# A minibinder against CysO-cysteine peptidase

The starting design is a helical minibinder of 79 residues that sits against a helix of its target, CysO-cysteine peptidase from Pseudomonadota, and reaches toward the strand and loops nearby.

Starting design: PDPIEARRERRVRRQARSIVAIFRQLLEQGNPEEALEILEELRHNRRLLDRVLEEMRESKNPRLRELRRAFERRYRARR

Target: MALRITRAALEQIQRQAAREHPLEACGVIAAPCAETLASRVIPMRNQAASEIWFSFDPREQLKVWNELDERDEECRVLYHSHTASEAWPSREDIAHAQDPDVHYLILSTWPEARHRARSFRIVEGRVFEEQLSIQE

Predicted structure:
Amino acid sequence: MALRITRAALEQIQRQAAREHPLEACGVIAAPCAETLASRVIPMRNQAASEIWFSFDPREQLKVWNELDERDEECRVLYHSHTASEAWPSREDIAHAQDPDVHYLILSTWPEARHRARSFRIVEGRVFEEQLSIQE
Amino acid sequence: PDPIEARRERRVRRQARSIVAIFRQLLEQGNPEEALEILEELRHNRRLLDRVLEEMRESKNPRLRELRRAFERRYRARR
């Protein structure tokens, strides 16, 4: 199974993560419900303002969900960045994963990370890595 | 079944699940009043509100069930 995103979307979230380093960046990549390619990035504020944790502002998240409904889109990807570790879900990421159908895309801005972006499904506390397929 | 309605229903279900996750976080942070305010804002989107309330009713999390009951008491009181 794979997550398909555009090169432009990946570059946009990587730029966001670099700008917000050492705070964790986060947001959504939206896609039309009938399409496999996700391309519309919606950066969101990390309400936790933390180097090791992220959370969405509830009001901002509601506004985004209403926008997705208006545009006939879905939240395909929830992304966030790690600033001092590899691109792998933390215990906290796993404990807070509530949607088995969403793709969790994790970036790393840690200088020593071996992988800069990885995609996962998290189902009942179990992590399943997916191929990240980039559409040029 | 109508393909457009099925797609819309899938989206609403996913959105509701995400919103309930927000409520779980708010309740864990000790902020049930913010969760109630968000629920009141959802009154303008009946489909999403109904799905959110159903998800909360079916939850095994007692804090979510309590939040739903608090919202219904407040909603009736404001009639």
């Amino acid at each position: 199974m794979a997550l398909r995103i555009t090169r432009a979307a990946l570059e946009q979230i990587q730029r966001q993560a670099a700008r917000e380093h050492p705070l964790e960046a986060c947001g959504v990549i939206a896609a039309p419900c009938a399409e496999t390619l996700a391309s519309r990035v919606i950066p969101m504020r990390n309400q936790a303002a933390s180097e090791i944790w992220f959370s969405f502002d509830p009001r901002e998240q509601l506004k985004v969900w209403n926008e997705l409904d208006e545009r006939d889109e879905e939240c395909r990807v929830l992304y966030h960045s790690h600033t001092a570790s590899e691109a792998w879900p933390s215990r906290e990421d796993i404990a807070h994963a509530q949607d088995p159908d969403v793709h969790y895309l994790i970036l790393s801005t840690w200088p020593e990370a071996r992988h800069r972006a990885r995609s996962f499904r998290i189902v009942e506390g179990r992590v399943f890595e997916e191929q990240l397929s980039i559409q040029e | 079944p109508d393909p457009i309605e099925a797609r819309r229903e899938r989206r609403v279900r996913r959105q509701a699940r995400s919103i309930v996750a927000i409520f779980r976080q708010l309740l864990e942070q000790g902020n049930p009043e913010e969760a109630l305010e968000i629920l009141e804002e959802l009154r303008h989107n009946r489909r999403l509100l109904d799905r959110v309330l159903e998800e909360m009713r079916e939850s095994k999390n007692p804090r979510l069930r309590e939040l739903r009951r608090a919202f219904e008491r407040r909603y009736r009181a404001r009639r």

All structures here, and all verdicts on whether binding strengthens, weakens or holds, are computed rather than measured.

In binder helix 1, S18 and I19 rest against the target's W65, S18 also hydrogen-bonds to the target's Q61, and I22 covers the target's P58. From binder helix 2, E37 and E41 form salt bridges with the target's R59, while L42 leans on the target's L62. Each mutant is made from and compared with the working design, meaning the best design so far. Substitutions always refer to the binder.

## Helix 1 opposite the target's W65 and D69

What happens when R11A trims an arginine of helix 1 to alanine?

The result is a predicted gain, and the mutant becomes the working design. R11 lies against the target's D69 and forms salt bridges with D69 and D72, whereas alanine only grazes the target's C33 and E74. Elsewhere, the binder's R8 settles against the target's D72, its R14 pairs with the target's D101, and its I38 meets the target's R59. Removing the long side chain may let the binder seat itself better. Exposed salt bridges can be worth little, since water already solvates both charges well.

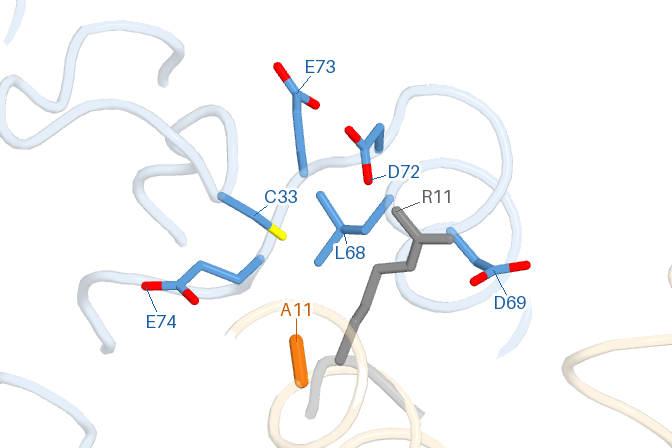
The R11A site, with the old side chain in gray, the new one in orange, and target residues including C33, D69, D72 and E74 in blue. Here and below, any dashes link polar atoms that lie close in one sampled model; only those that persist from model to model count as bonds in the text.

How does the design respond to Q15T, one turn further along helix 1?

It shows a large predicted gain, and Q15T is carried forward with R11A. Glutamine and threonine both lie against the target's W65, so the partner stays the same. Around them, the binder's A11 closes on the target's C33, R14 hydrogen-bonds to the backbone of the target's C75, and L26 reaches the target's P58. In exchange, the binder gives up R7's salt bridge to the target's E74, R8's packing against the target's C33, and R14's packing against the target's D99. The compact threonine plausibly fits the tryptophan ring in a way that lets the whole helix settle.

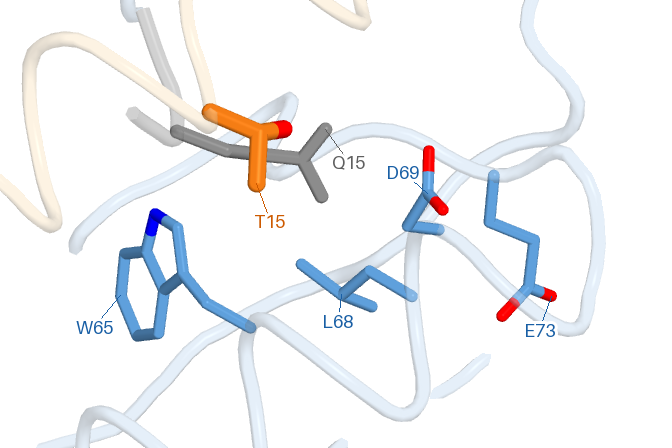
Q15T is shown with the target's W65, L68, D69 and E73.

## Helix 3 and the first turns of helix 1

What does L48I, which exchanges one isomer for another in helix 3, do to binding?

It brings a large predicted loss, so leucine stays. L48 fits against the target's N66 and D69, but isoleucine keeps only D69. The binder also loses the contacts of I38 with the target's L62, L42 with the target's N66, and I4 with the target's A34. New contacts from the binder's A21 and R24 to the target's Q98 do not compensate. Isoleucine branches closer to the backbone than leucine does, which suggests that this site depends on shape as well as hydrophobicity.

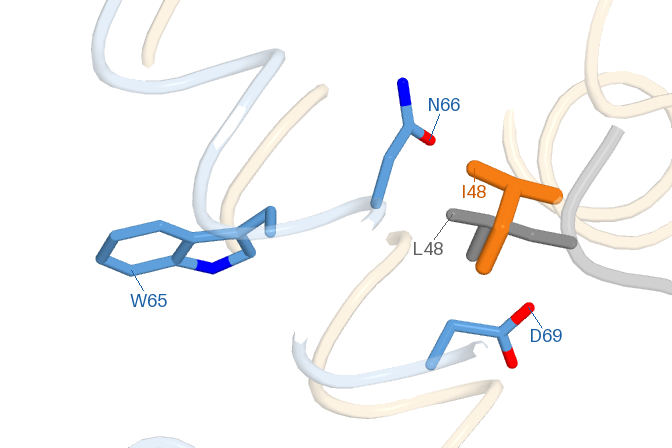
L48I is shown beside the target's W65, N66 and D69.

What follows when R7E reverses a charge near the start of helix 1?

Predicted binding holds about level, and the substitution is not kept. R7 only brushes the target's C33, A34 and E35, and glutamate brushes C33 alone. The binder's R10 picks up a salt bridge to the target's E74, while its I4 leaves the target's A34. Position 7 seems too loosely engaged for its charge to matter much.

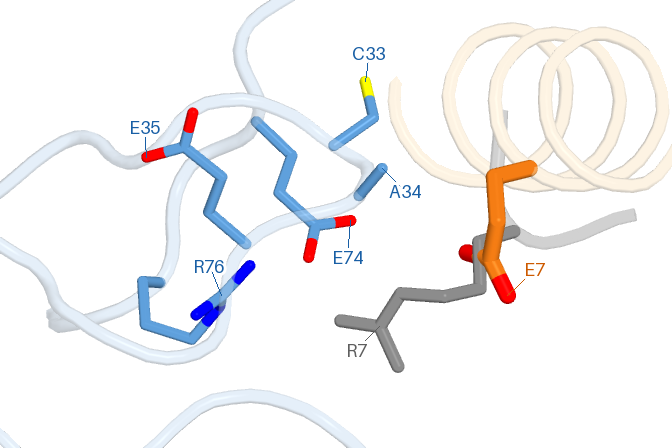
R7E appears with the target's C33, A34, E35, E74 and R76.

How does the same reversal fare further along the helix, as R13E?

There is no appreciable predicted change, and the working design keeps R13. Neither side chain makes a lasting contact with the target, which probably explains the indifference.

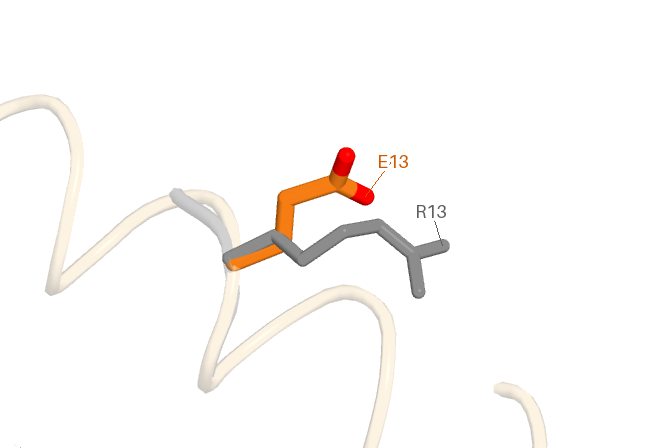
The R13E site is shown, with no target residue near enough to draw.

What is the effect of R47Q, which removes a positive charge from helix 3?

The prediction is essentially unchanged, and the mutant is set aside. R47 forms a salt bridge with the target's D69 and hydrogen-bonds to that residue's backbone, while glutamine holds no persistent contact. These bonds apparently add little net benefit, perhaps because immobilizing and desolvating an arginine costs about as much as they return.

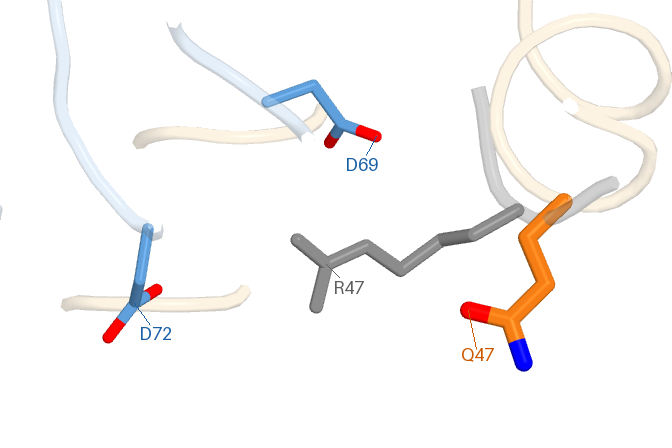
R47Q is drawn with the target's D69 and D72.

## Around the target's L62, N66 and C75

What comes of shortening a leucine of helix 2 with L42A?

A predicted loss follows, and L42 is retained. Leucine spans the target's L62 and N66, whereas alanine reaches only L62. The binder's I38 also comes away from the target's L62, and its I4 from the target's A34. A methyl group is probably too small to fill this space and support the nonpolar packing next to it.

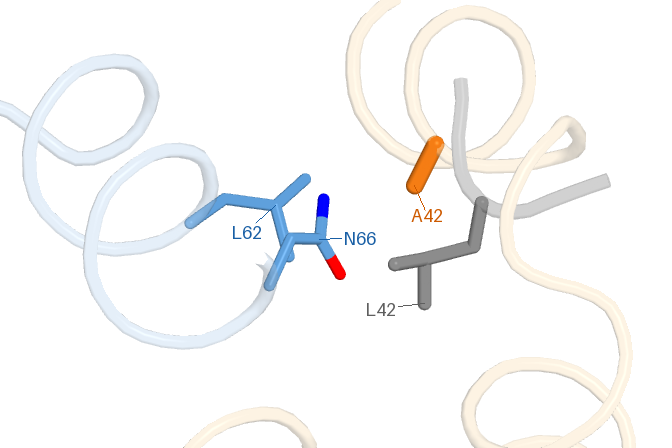
L42A is shown opposite the target's L62 and N66.

How does the interface respond when R14H puts a histidine into helix 1?

The predicted loss is large, so arginine remains. R14 forms salt bridges with the target's E74 and D99, hydrogen-bonds to the backbone of its C75, and lies along its D101. Histidine sits against D99 and D101 and hydrogen-bonds to D101, but the salt bridges and the backbone bond disappear. The binder's L42 also slips off the target's N66. This acidic site likely needs the reach and positive charge of arginine, which a shorter, mostly neutral ring cannot supply.

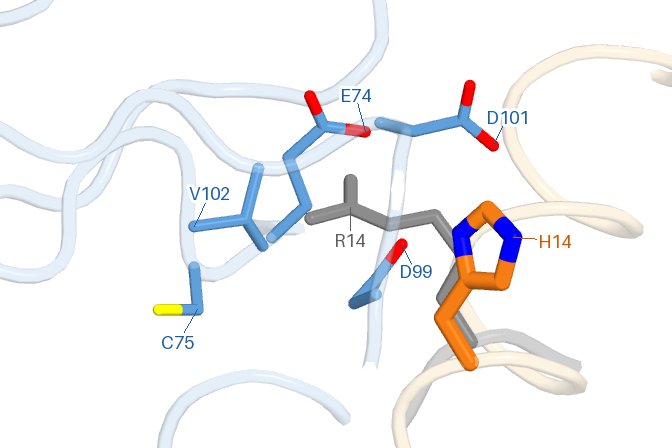
R14H is shown among the target's E74, C75, D99, D101 and V102.

What if L48K places a positive charge in helix 3?

This mutant suffers a large predicted loss and is dropped. Lysine stays against the target's D69, adds a salt bridge to it, and replaces leucine's packing against the target's N66 with a hydrogen bond. The binder's R14 gains packing with the target's D99 and a salt bridge to D101, but loses its bond to the target's C75 backbone. The binder's A11 and I19 part from the target's C33 and W65, respectively. Both lysine and isoleucine give up the packing against N66, so leucine's close fit there may matter more than added polar bonds.

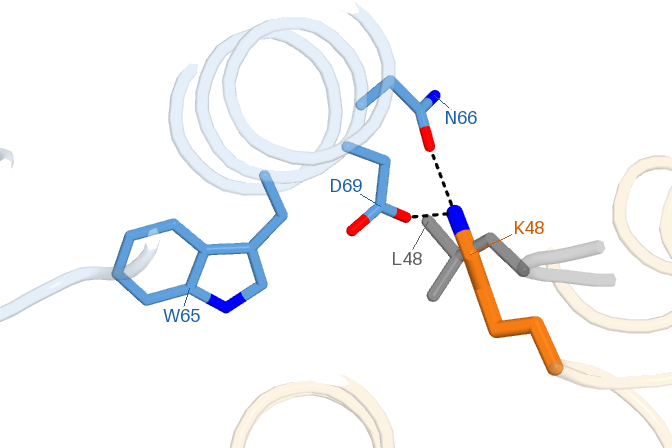
L48K appears beside the target's W65, N66 and D69.

## Near the target's C33, D69 and D72

What does R47K, which keeps the charge but changes the group carrying it, do in helix 3?

It produces neither a predicted gain nor a predicted loss, and R47 stays. Lysine does not maintain arginine's salt bridge or backbone hydrogen bond with the target's D69, and finds no other stable partner. Together with R47Q, this suggests that those contacts are dispensable.

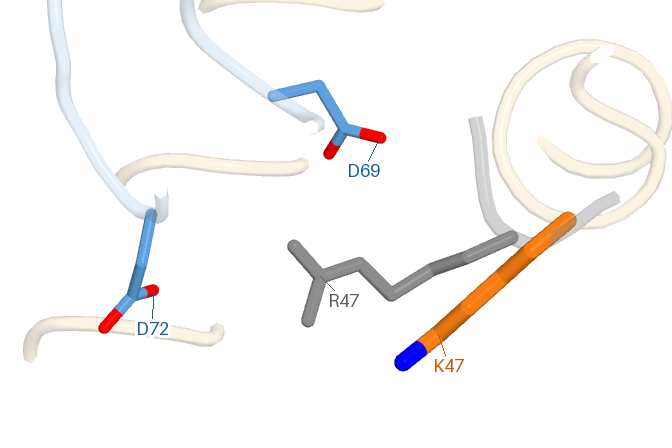
R47K is shown with the target's D69 and D72.

How does helix 1 take a proline, introduced by R7P?

Binding is predicted to stay much the same, and the proline is not adopted. Arginine skims the target's C33, A34 and E35, proline skims C33 and A34, and the binder's I4 loses its contact with the target's A34. Proline usually disrupts a helix, but it may be tolerated this near the helix's beginning.

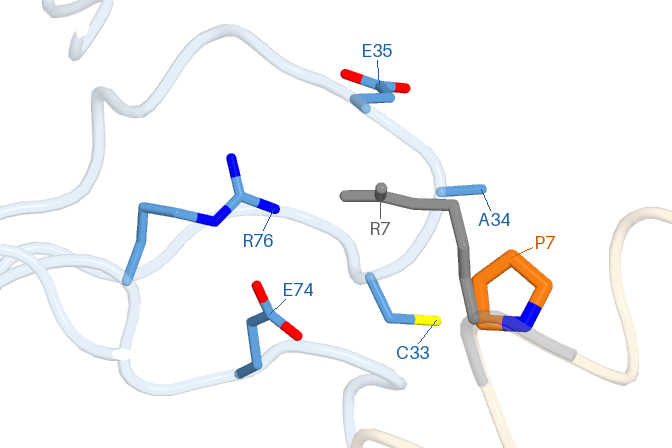
R7P is drawn with the target's C33, A34, E35, E74 and R76.

What happens when R8Y brings an aromatic ring to the next position?

The mutant is predicted to bind about as well as the working design, which stays as it is. Arginine's salt bridge with the target's D72 gives way to a tyrosine that rests against D72 and hydrogen-bonds to it, possibly an even trade. The binder's I4 again leaves the target's A34, so that contact seems to count for little.

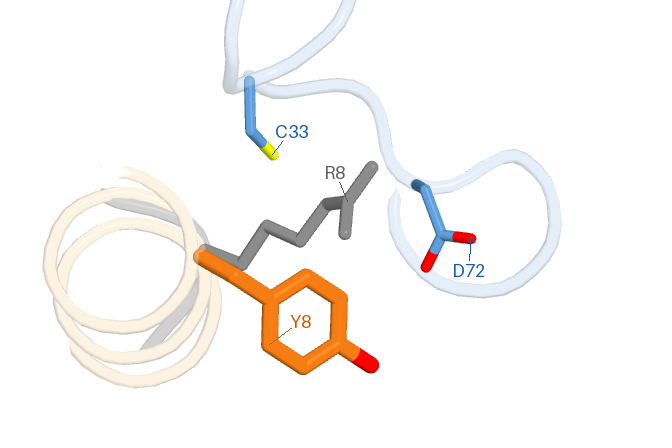
R8Y is shown near the target's C33 and D72.

And what of R8Q, with a smaller, neutral side chain at the same place?

Again the prediction hardly moves, and R8 is kept. Glutamine makes only glancing contact with the target's D72, and nothing replaces the salt bridge. The simpler reading of both mutants is therefore that a bond from position 8 to D72 contributes little.

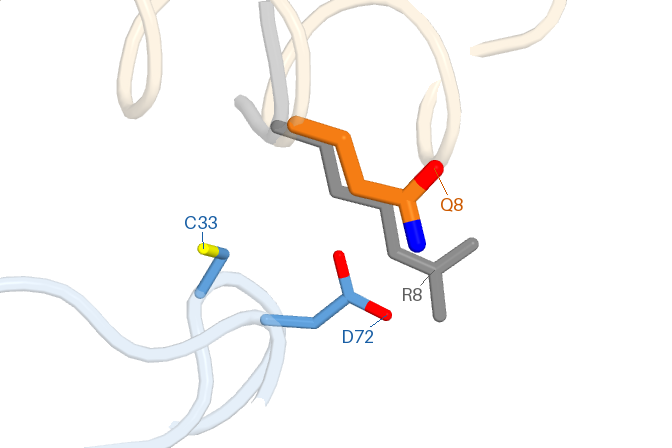
R8Q appears with the target's C33 and D72.

What results from V12T, which swaps a methyl group for a hydroxyl in helix 1?

The substitution gives a predicted gain and joins R11A and Q15T in the working design. Valine scarcely reaches the target's D69, whereas threonine hydrogen-bonds to it. The binder's R7 and R8 now rest on the target's A34 and C33, taking over from the binder's I4 and A11. Threonine has nearly the shape of valine, so the benefit probably comes from offering the carboxylate a hydrogen-bond donor without adding bulk or much flexibility.

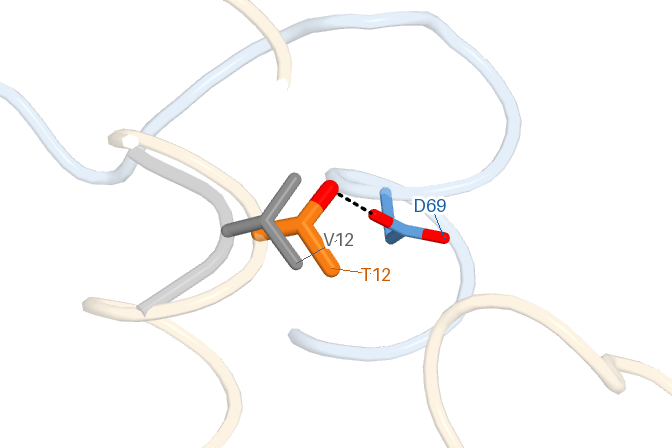
V12T is shown next to the target's D69.

## From late helix 1 to the loop after helix 2

How does E34H, which replaces an acid in helix 2, affect the design?

Predicted binding is about the same, so E34 remains. Glutamate has only a marginal contact with the target's R59, and histidine has no consistent partner. There was presumably little to lose at this position.

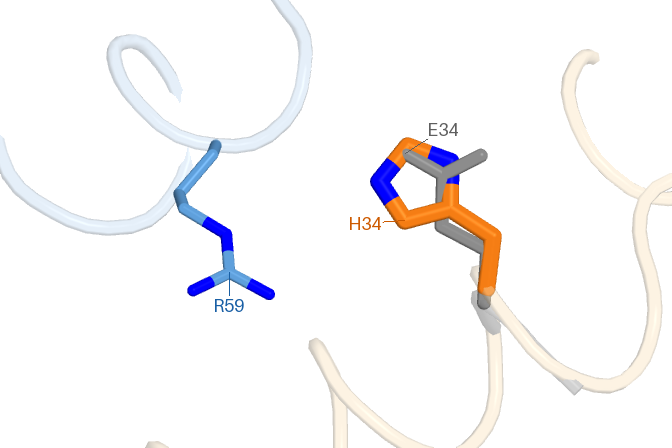
E34H is drawn with the target's R59.

What does the longer side chain of A21R do in helix 1?

It makes no real difference to the prediction and is not carried forward. Alanine has no regular contact with the target, while arginine lies along the target's Q98 and hydrogen-bonds to its backbone. The new contacts do not explain the flat result, though the cost of ordering a flexible side chain may cancel them.

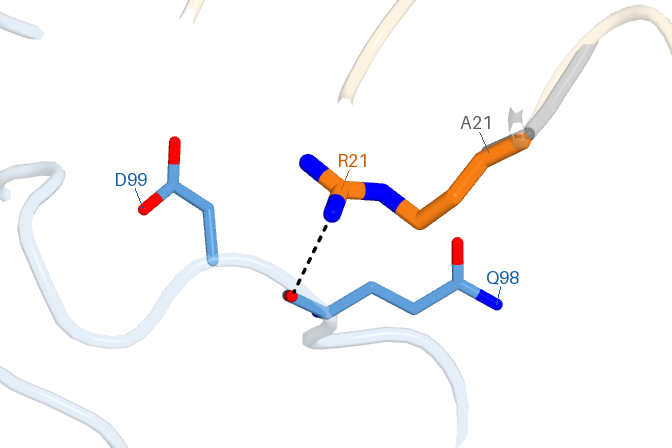
A21R is shown with the target's Q98 and D99.

What happens when Q25D adds a negative charge late in helix 1?

The outcome is a predicted tie, and Q25 stays. Neither glutamine nor aspartate engages the target in a sustained way, so the interface probably does not sense the substitution.

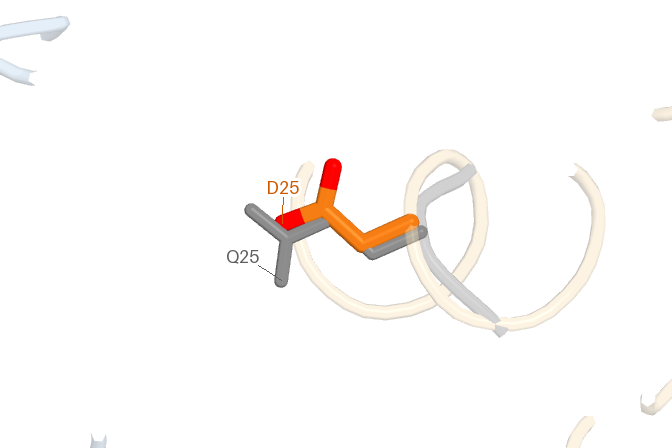
The Q25D site is shown, with no target residue within drawing range.

How does H44D fare in the loop between helices 2 and 3?

It leaves predicted binding roughly where it was, and H44 is retained. Both side chains lack a stable target partner, which fits a position that plays little part in recognition.

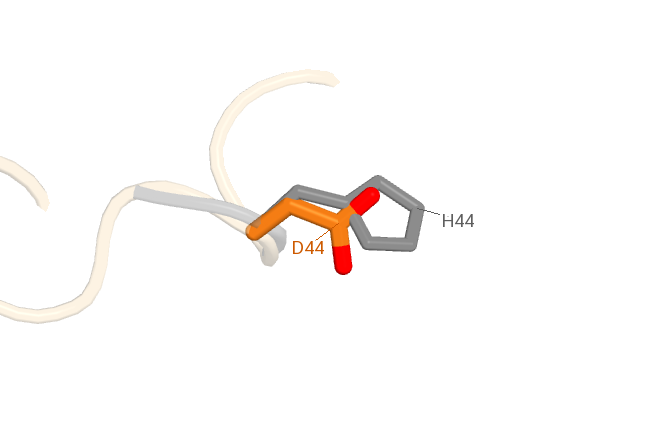
H44D is shown without target residues, as none lies close enough.

## The interface as a whole

The best design overall carries R11A, Q15T and V12T. It shows a large predicted gain over the starting design, and its interface is modelled with confidence.

Final design: PDPIEARRERATRRTARSIVAIFRQLLEQGNPEEALEILEELRHNRRLLDRVLEEMRESKNPRLRELRRAFERRYRARR

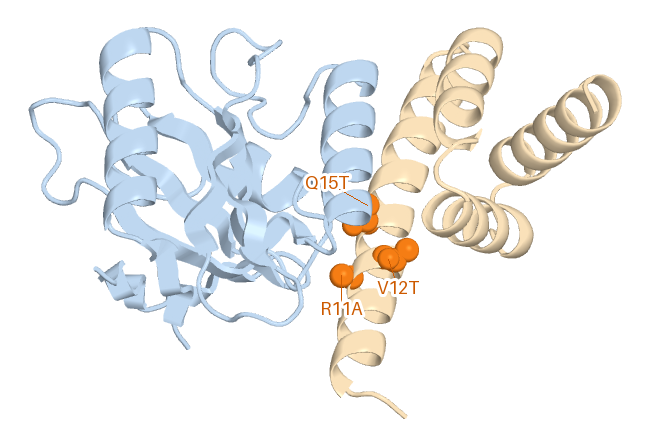
The whole final complex, with the target in pale blue, the binder in pale orange, and the side chains changed by R11A, V12T and Q15T as orange spheres.

The predictions favor compact side chains where binder helix 1 meets the target's W65 and D69: alanine at 11, a hydrogen-bonding threonine at 12, and threonine against the tryptophan at 15. They favor arginine at binder position 14, reaching the target's E74, D99 and C75 backbone, and leucines at 42 and 48, fitted against the target's L62, N66 and D69. In the model, the binder's I19, I22, L26 and I38 extend the nonpolar surface toward the target's L62 and P58, its E37 and E41 pair with the target's R59, and its N45 hydrogen-bonds to the target's N66 and D69, although no mutant tests these positions.

The predictions disfavor histidine at binder position 14, alanine at 42, and isoleucine or lysine at 48. They are indifferent to the substitutions tried at 7, 8, 13, 21, 25, 34, 44 and 47. Although much of this target surface is acidic, a salt bridge alone is a poor guide to predicted binding, and positive charge appears most useful where, as at position 14, the side chain also fits the site.